Designing a nanobody against the RYK WIF domain

How does a binder cover greasy side chains without stranding the polar groups between them? That is the problem at this site on the WIF domain of human tyrosine-protein kinase RYK, where strands and an adjoining loop mix valine, leucine and methionine with amides, charges and exposed backbone.

Target sequence: LYLSEDEVRRLIGLDAELYYVRNDLISHYALSFSLLVPSETNFLHFTWHAKSKVEYKLGFQVDNVLAMDMPQVNISVQGEVPRTLSVFRVELSCTGKVDSEVMILMQLNLTVNSSKNFTVLNFKRRKMC

Starting nanobody (VHH): QVQLVESGGGLVQPGGSLRLSCVASGFSVSGDFGVNVGWFRQAPGKEREGLSLIRGGSDGTTSYSDSVKGRFTISRDNAKNTVYLQMNSLKPEDTAVYYCVAFLNDFYSYNKYWGQGTQVTVSS

Computed backbone of the complex, before any changes:
């Protein structure tokens, strides 16, 4: 699970990829970032795949539903992580009714090989509305 | 069960003030990030309009619509599990039914709860 070079350039202004999970290792340092999403940026792109059967559940919280609609994704909110490198898109739509910085938490819940234990990844974004 | 009970509505002259109260039960108004409590209003023949929210957590970040910013103030009392709307500089166009609303979001479910409403009438 990572952000492509183009996505990182758009959000942070660096020419790099940002990995949250690489070779089954979680980067808690990368997850600690609260990335700014400029007002003109309405879509976030995440790149992912799994080498084995991994089930996911995706959810969101926002701190100002007057300023921004609940985020939408172009994939099912639950299912199996793709076995091939794939991109999913998160839509962040401002309502136009309130100008505010909106804090967004995205939670990705992963279950590996039918384990009853699951891994929870939390992603923070600050969307300018 | 989640319940929201408004009070404090009534008749007031233009330029006057009112303070609305919303007593919540079944959840904590100072809960986590996904708890938002606030106020909407609906004037006759108009759509419901969101006015203000206060989010959960200890800091209680507030937000306001442009129509009421600077005139209305949202606050809460965590010990009483109550959210308030202080309305100042009231105008006839503020005449509406005012609703307390709770948005409870736990990442995987999103529930919206409404109070019964309290009438506010601003007239000379």
């Amino acid at each position: 699970l990572y952000l492509s070079e183009d996505e990182v350039r758009r959000l942070i202004g660096l020419d790099a990829e940002l990995y949250y999970v690489r070779n089954d290792l979680i980067s808690h340092y990368a997850l600690s970032f609260s990335l700014l999403v400029p007002s003109e940026t309405n879509f976030l792109h995440f790149t992912w795949h799994a080498k084995s059967k991994v089930e996911y559940k995706l959810g969101f919280q926002v701190d100002n539903v007057l300023a921004m609609d609940m985020p939408q994704v172009n994939i099912s909110v639950q299912g199996e992580v793709p076995r091939t490198l794939s991109v999913f898109r998160v839509e962040l739509s401002c309502t136009g009714k309130v100008d505010s910085e909106v804090m967004i938490l995205m939670q990705l819940n992963l279950t590996v090989n039918s384990s009853k234990n699951f891994t929870v990844l939390n992603f923070k974004r600050r969307k300018m509305c | 069960q989640v319940q929201l009970v408004e009070s404090g509505g009534g008749l007031v002259q233009p330029g006057g003030s009112l303070r609305l109260s919303c007593v919540a039960s079944g959840f904590s108004v100072s809960g986590d990030f996904g708890v938002n409590v606030g106020w909407f209003r609906q004037a006759p023949g108009k759509e419901r309009e969101g006015l203000s929210l206060i989010r959960g957590g200890s800091d209680g970040t507030t937000s306001y619509s442009d129509s009421v910013k600077g005139r209305f103030t949202i606050s809460r009392d965590n010990a009483k599990n109550t959210v308030y709307l202080q309305m100042n500089s009231l105008k006839p166009e503020d005449t509406a039914v005012y609703y307390c609303v709770a948005f409870l979001n736990d990442f995987y479910s999103y529930n919206k709860y409404w109070g019964q409403g309290t009438q506010v009438t601003v007239s000379s």

Numbering runs sequentially along each chain and follows no antibody scheme. All structures and effects on binding here are computed predictions, not measurements. Each step alters the best design so far, called the incumbent.

1. Do Gly34→His and Asn105→Ser leave the binder's affinity intact? Result: No, predicted affinity drops, and the starting design stays. In the binder, Gly34 of CDR1 grazes target Gln61, while Asn105 of CDR3 hydrogen-bonds to Gln61 through its backbone and rests against target Gln61 and Met70. The variant cannot be placed reliably, so crowding by histidine and lost packing with serine are only possible explanations.

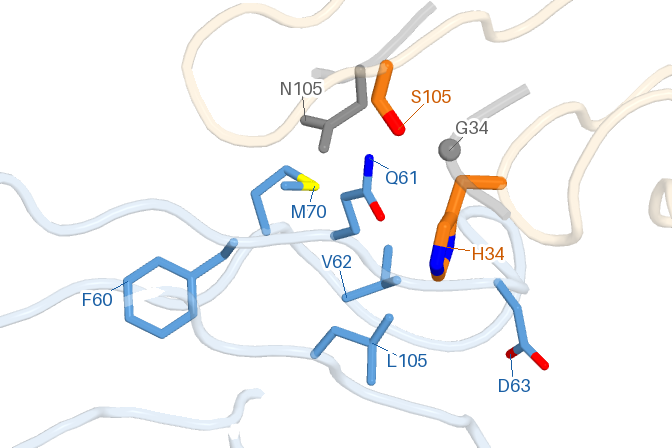
Asn105→Ser and Gly34→His near target Gln61 and Met70, with old side chains gray, new ones orange and target residues blue. In every panel, a dashed line is a polar contact in that particular model; the text counts only contacts that most of the models share.

2. Is there any binding penalty from Leu53→Trp and Tyr110→Thr? Result: Yes, a penalty is predicted, and neither is kept. The binder's Leu53, in CDR2, lies against target Asn64, Val65 and Leu66, and its Tyr110, in CDR3, covers target Met70. No trustworthy arrangement emerges for the variant. Tryptophan may be too bulky beside the target loop, but its effect cannot be separated from threonine's.

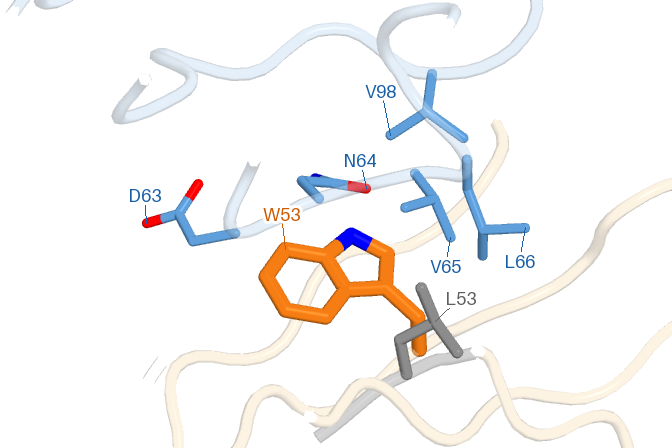
Leu53→Trp beside target Asn64, Val65 and Leu66.

3. What is the net effect on binding of Phe33→Lys with Asn36→Lys? Result: A computed net loss, so the incumbent stands. In CDR1, Phe33 spreads across target Gln61, Val62, Asp63, Met103 and Leu105, while Asn36 only brushes target Val62, Asp63 and Asn64. Lysine could in principle pair with the aspartate, but the variant's position is uncertain. Added charge probably makes a poor replacement for a ring on this partly hydrophobic patch.

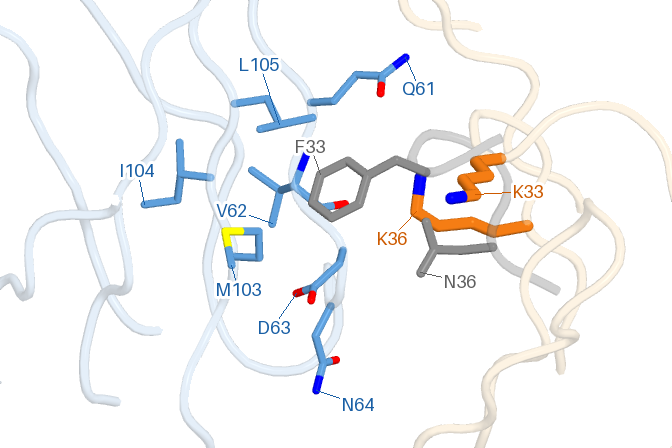
Phe33→Lys and Asn36→Lys with target Val62, Asp63, Met103 and Leu105.

4. Do Asn105→Gln and Asp106→Thr leave affinity intact? Result: Predicted affinity actually rises greatly, and this variant becomes the incumbent. The binder's longer Gln105 keeps its backbone bond to target Gln61 and reaches the backbone of target Val62, giving up contact with Met70. Its neighbour Thr106, like the aspartate before it, hardly meets the target. Elsewhere, binder Asn36 now bonds to the backbone of target Asp63 and Val65 and leans on Val65, while binder Tyr108 stops packing against target Gln107. The new hydrogen bonds plausibly explain the gain, though neither substitution can be credited alone.

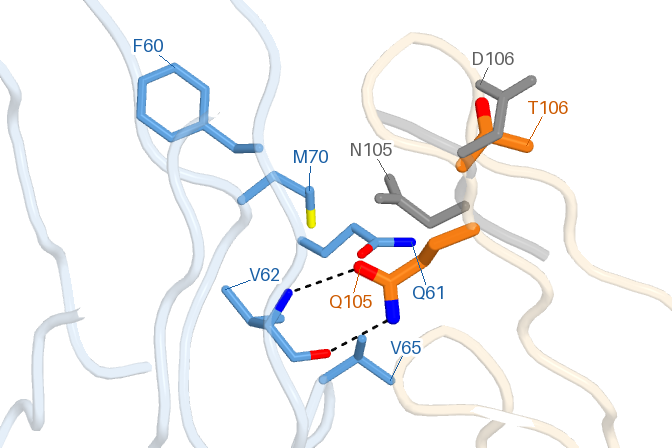
Asn105→Gln and Asp106→Thr with target Phe60, Gln61, Val62 and Met70.

5. Any binding penalty from Gln105→Trp and Phe107→Gln? Result: Yes, a large predicted penalty, and both are discarded. In the incumbent, Phe107 lies over target Gly59, Phe60, Gln61, Leu105 and Gln107, and pairs backbone to backbone with Phe60. The variant has no dependable bound structure. Removing both that ring and the binder amide that reaches target Val62 likely undermines CDR3's hold on the strand.

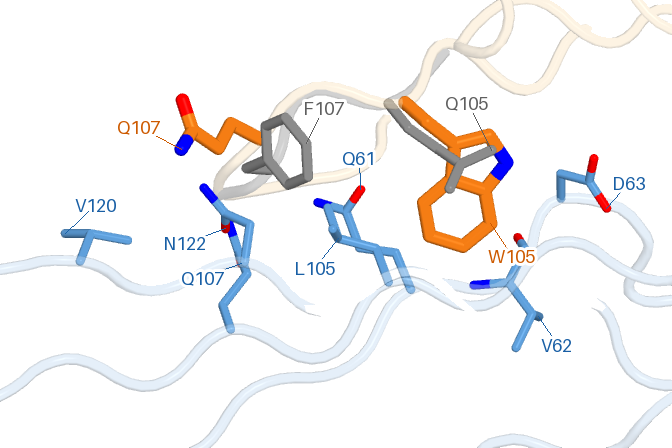
Phe107→Gln and Gln105→Trp, with the old binder laid onto the new pose, near target Gln61, Val62, Leu105 and Gln107.

6. What is the net effect when the incumbent takes Phe103→Glu? Result: A net loss in modelled binding, so phenylalanine stays. Either side chain at this CDR3 position contacts target Val65, but a carboxylate is presumably a poor partner for valine's hydrocarbon. Binder Asn36 also loses its bonds to the target backbone and its packing against Val65. New contacts, from binder Gln105 to target Met70 and binder Phe107 to target Met106, apparently fail to compensate.

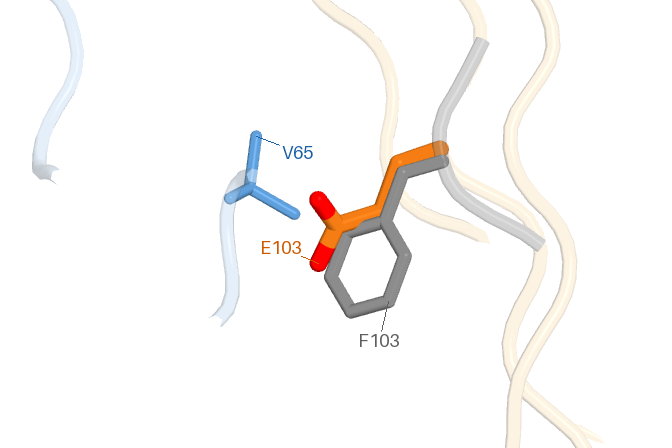
Phe103→Glu beside target Val65.

7. Is affinity intact after Arg55→Ser and Leu104→Asp? Result: No, it is expected to drop, and the incumbent remains. In CDR2, Ser55 still touches target Asp63 but cannot form arginine's salt bridge. Binder position 104 has no lasting target contact before or after. Binder Asn36 loses its bond to the target's Asp63 backbone and its packing against Val65, and target Met70 trades binder Tyr110 for Gln105. The new aspartate may disturb CDR3 indirectly, so the missing salt bridge need not be the cause.

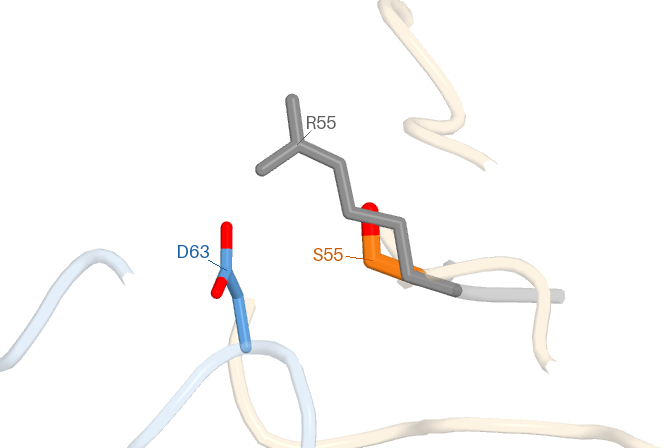
Arg55→Ser beside target Asp63.

8. Is there a binding penalty from Phe33→Trp with Thr106→Ser? Result: Yes, a computed penalty, and neither carries forward. The binder's Trp33 keeps all of phenylalanine's partners and adds target Ile104, and its Gln105 picks up target Met70. Binder Ser106 skims target Phe60 and Gln61, just as threonine does. These contacts do not explain the loss, a reminder that touching more of the target need not mean fitting it better.

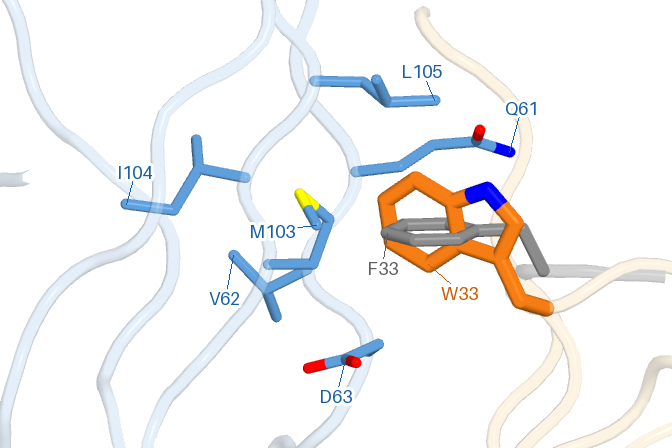
Phe33→Trp with target Gln61, Met103, Ile104 and Leu105.

9. What is the net effect on binding of Tyr110→Leu? Result: A predicted net gain, making this the new incumbent. The binder's tyrosine presses against target Val65 and Met70, whereas leucine meets them only lightly. Nearby, binder Tyr108 gains a hydrogen bond to target Asn109. The gain belongs to this single substitution, perhaps because a smaller, still hydrophobic side chain lets CDR3 settle more comfortably.

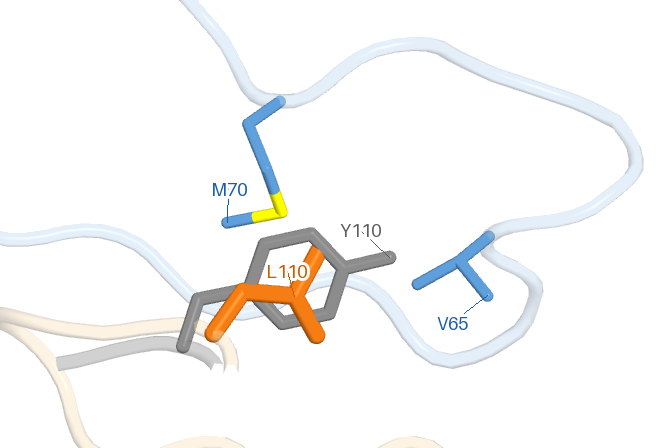
Tyr110→Leu beside target Val65 and Met70.

10. Do Asn36→Gln and Asn111→Tyr leave affinity intact? Result: Predicted affinity actually increases slightly, and both join the incumbent. The binder's Asn36 bonds to the backbone of target Asp63 and Val65. The longer Gln36 bonds to that of Val62, Asn64 and Val65, and its packing shifts from Val65 to Asp63 and Asn64. Binder position 111 makes no consistent contact in either form. Glutamine's reach is therefore the likelier cause, although it is not tested alone.

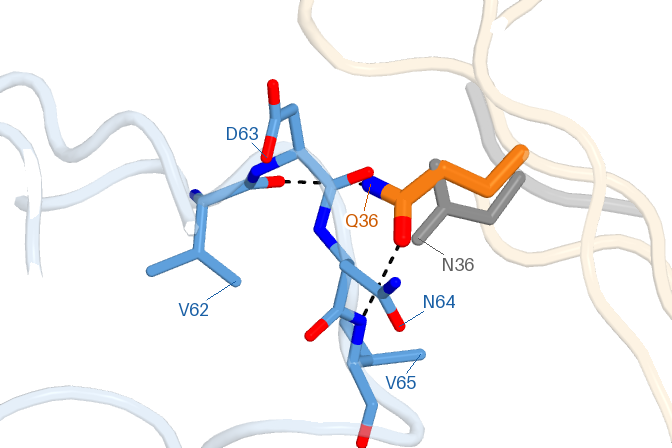
Asn36→Gln with target Val62, Asp63, Asn64 and Val65.

11. Any binding penalty from Arg55→Ser on its own? Result: Essentially none is predicted, and no bonus either, so the incumbent keeps arginine. The salt bridge to target Asp63 disappears, and serine scarcely reaches that residue. The ion pair seems to add little, as can happen when water competes for both charges. This points toward Leu104→Asp as the trouble in step 7, although the incumbent has changed since then.

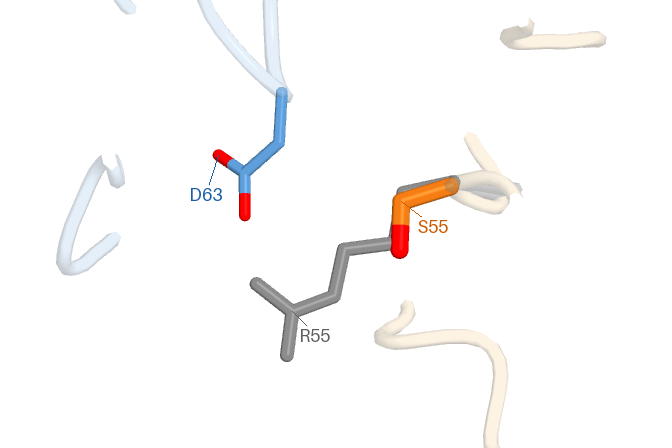
Arg55→Ser next to target Asp63.

12. What is the net effect of combining Arg55→Ser with Thr106→Ser? Result: A net loss in computed binding, and the pair is dropped. Binder Ser55 contacts target Asp63 without a salt bridge, and binder Gln36 no longer packs against target Asn64. Comparison with step 11 implicates Thr106→Ser, at least alongside Ser55, and step 8 is consistent with that. Since either residue only grazes target Phe60 and Gln61, threonine's branched side chain may matter by shaping CDR3.

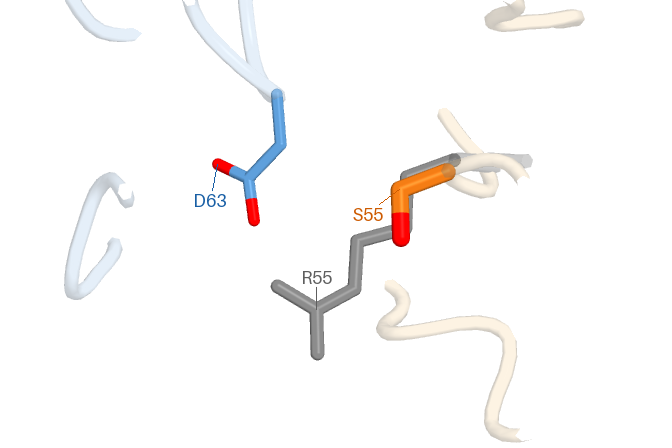
Arg55→Ser with target Asp63.

13. Does affinity stay intact with Leu53→Tyr and Gln105→Ile? Result: No, predicted affinity falls steeply, and the incumbent holds. Binder Ile105 retains the backbone bond to target Gln61 but has no amide to offer the Val62 backbone. Binder Tyr53 keeps leucine's contacts with target Asn64 and Leu66, and also touches Asp63 and bonds to its backbone. Meanwhile, binder Gln36 lets go of target Asn64 and leans on Val65, binder Tyr108 switches its bond from target Asn109 to Gln107, and binder Leu110 meets target Met70. A missing amide at 105 would echo step 5, and excess bulk at 53 would echo step 2, so either or both may be responsible.

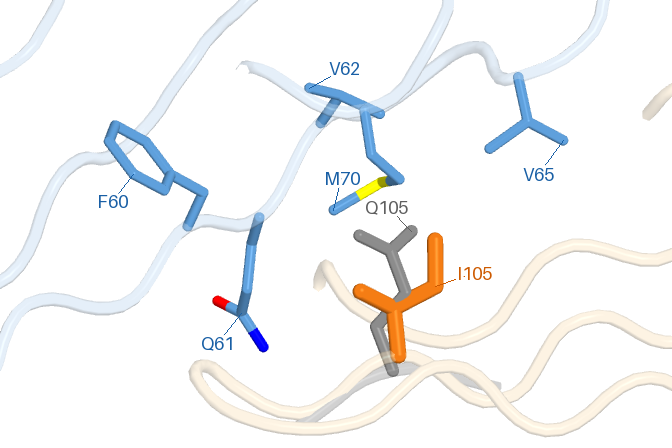
Gln105→Ile with target Gln61, Val62 and Met70.

14. Any binding penalty from Gly31→Ser and Asn111's return through Tyr111→Asn? Result: No real penalty or bonus is predicted, and the incumbent is retained. Neither binder position holds a stable target contact before or after. Binder Tyr108 gains a bond to target Gln107 and binder Leu110 settles against target Met70, while binder Gln36 loses packing with target Asn64. Unless Ser31 masks a loss, Tyr111 is dispensable, which supports Gln36 as the source of the slight gain in step 10.

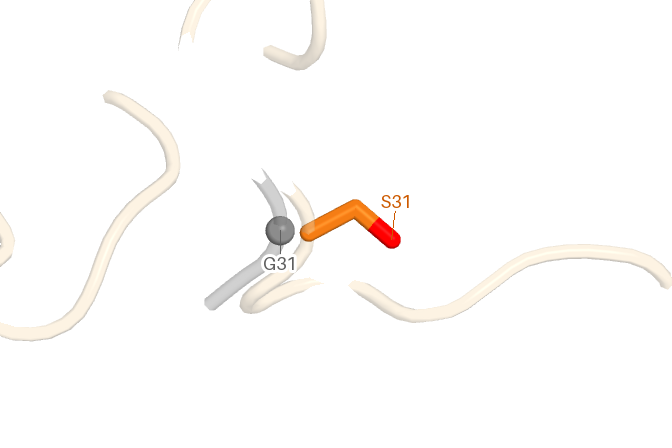
Gly31→Ser, with no target residue close enough to be drawn.

The best design overall comes from step 10 and carries Asn36→Gln, Asn105→Gln, Asp106→Thr, Tyr110→Leu and Asn111→Tyr. Its predicted binding is far better than the starting design's, though confidence in the modelled interface is only moderate.

Final sequence: QVQLVESGGGLVQPGGSLRLSCVASGFSVSGDFGVQVGWFRQAPGKEREGLSLIRGGSDGTTSYSDSVKGRFTISRDNAKNTVYLQMNSLKPEDTAVYYCVAFLQTFYSLYKYWGQGTQVTVSS

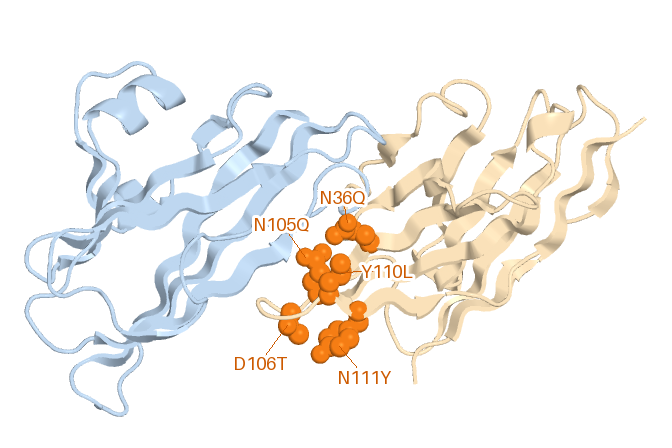
The whole final complex, with the target pale blue, the binder pale orange and side chains that differ from the start as orange spheres.

What does this target want from a binder? The predictions favor amides that reach its backbone, with binder Gln105 bonding to target Val62 and binder Gln36 to target Val62, Asn64 and Val65. Around these they favor keeping the binder's aromatic rings: Phe33 over target Met103 and Leu105, Phe103 on target Val65, and Phe107 and Tyr108 along the target strand from Lys57 to Gln61. In the binder, leucine is preferred to tyrosine at 110 and threonine to serine at 106, while Arg55's salt bridge appears optional.

The clearest thing to avoid is glutamate at binder position 103. Judging only from paired substitutions, the predictions also disfavor lysines at 33 and 36, large rings at 53, aspartate at 104, and losing the amide at 105 or the ring at 107.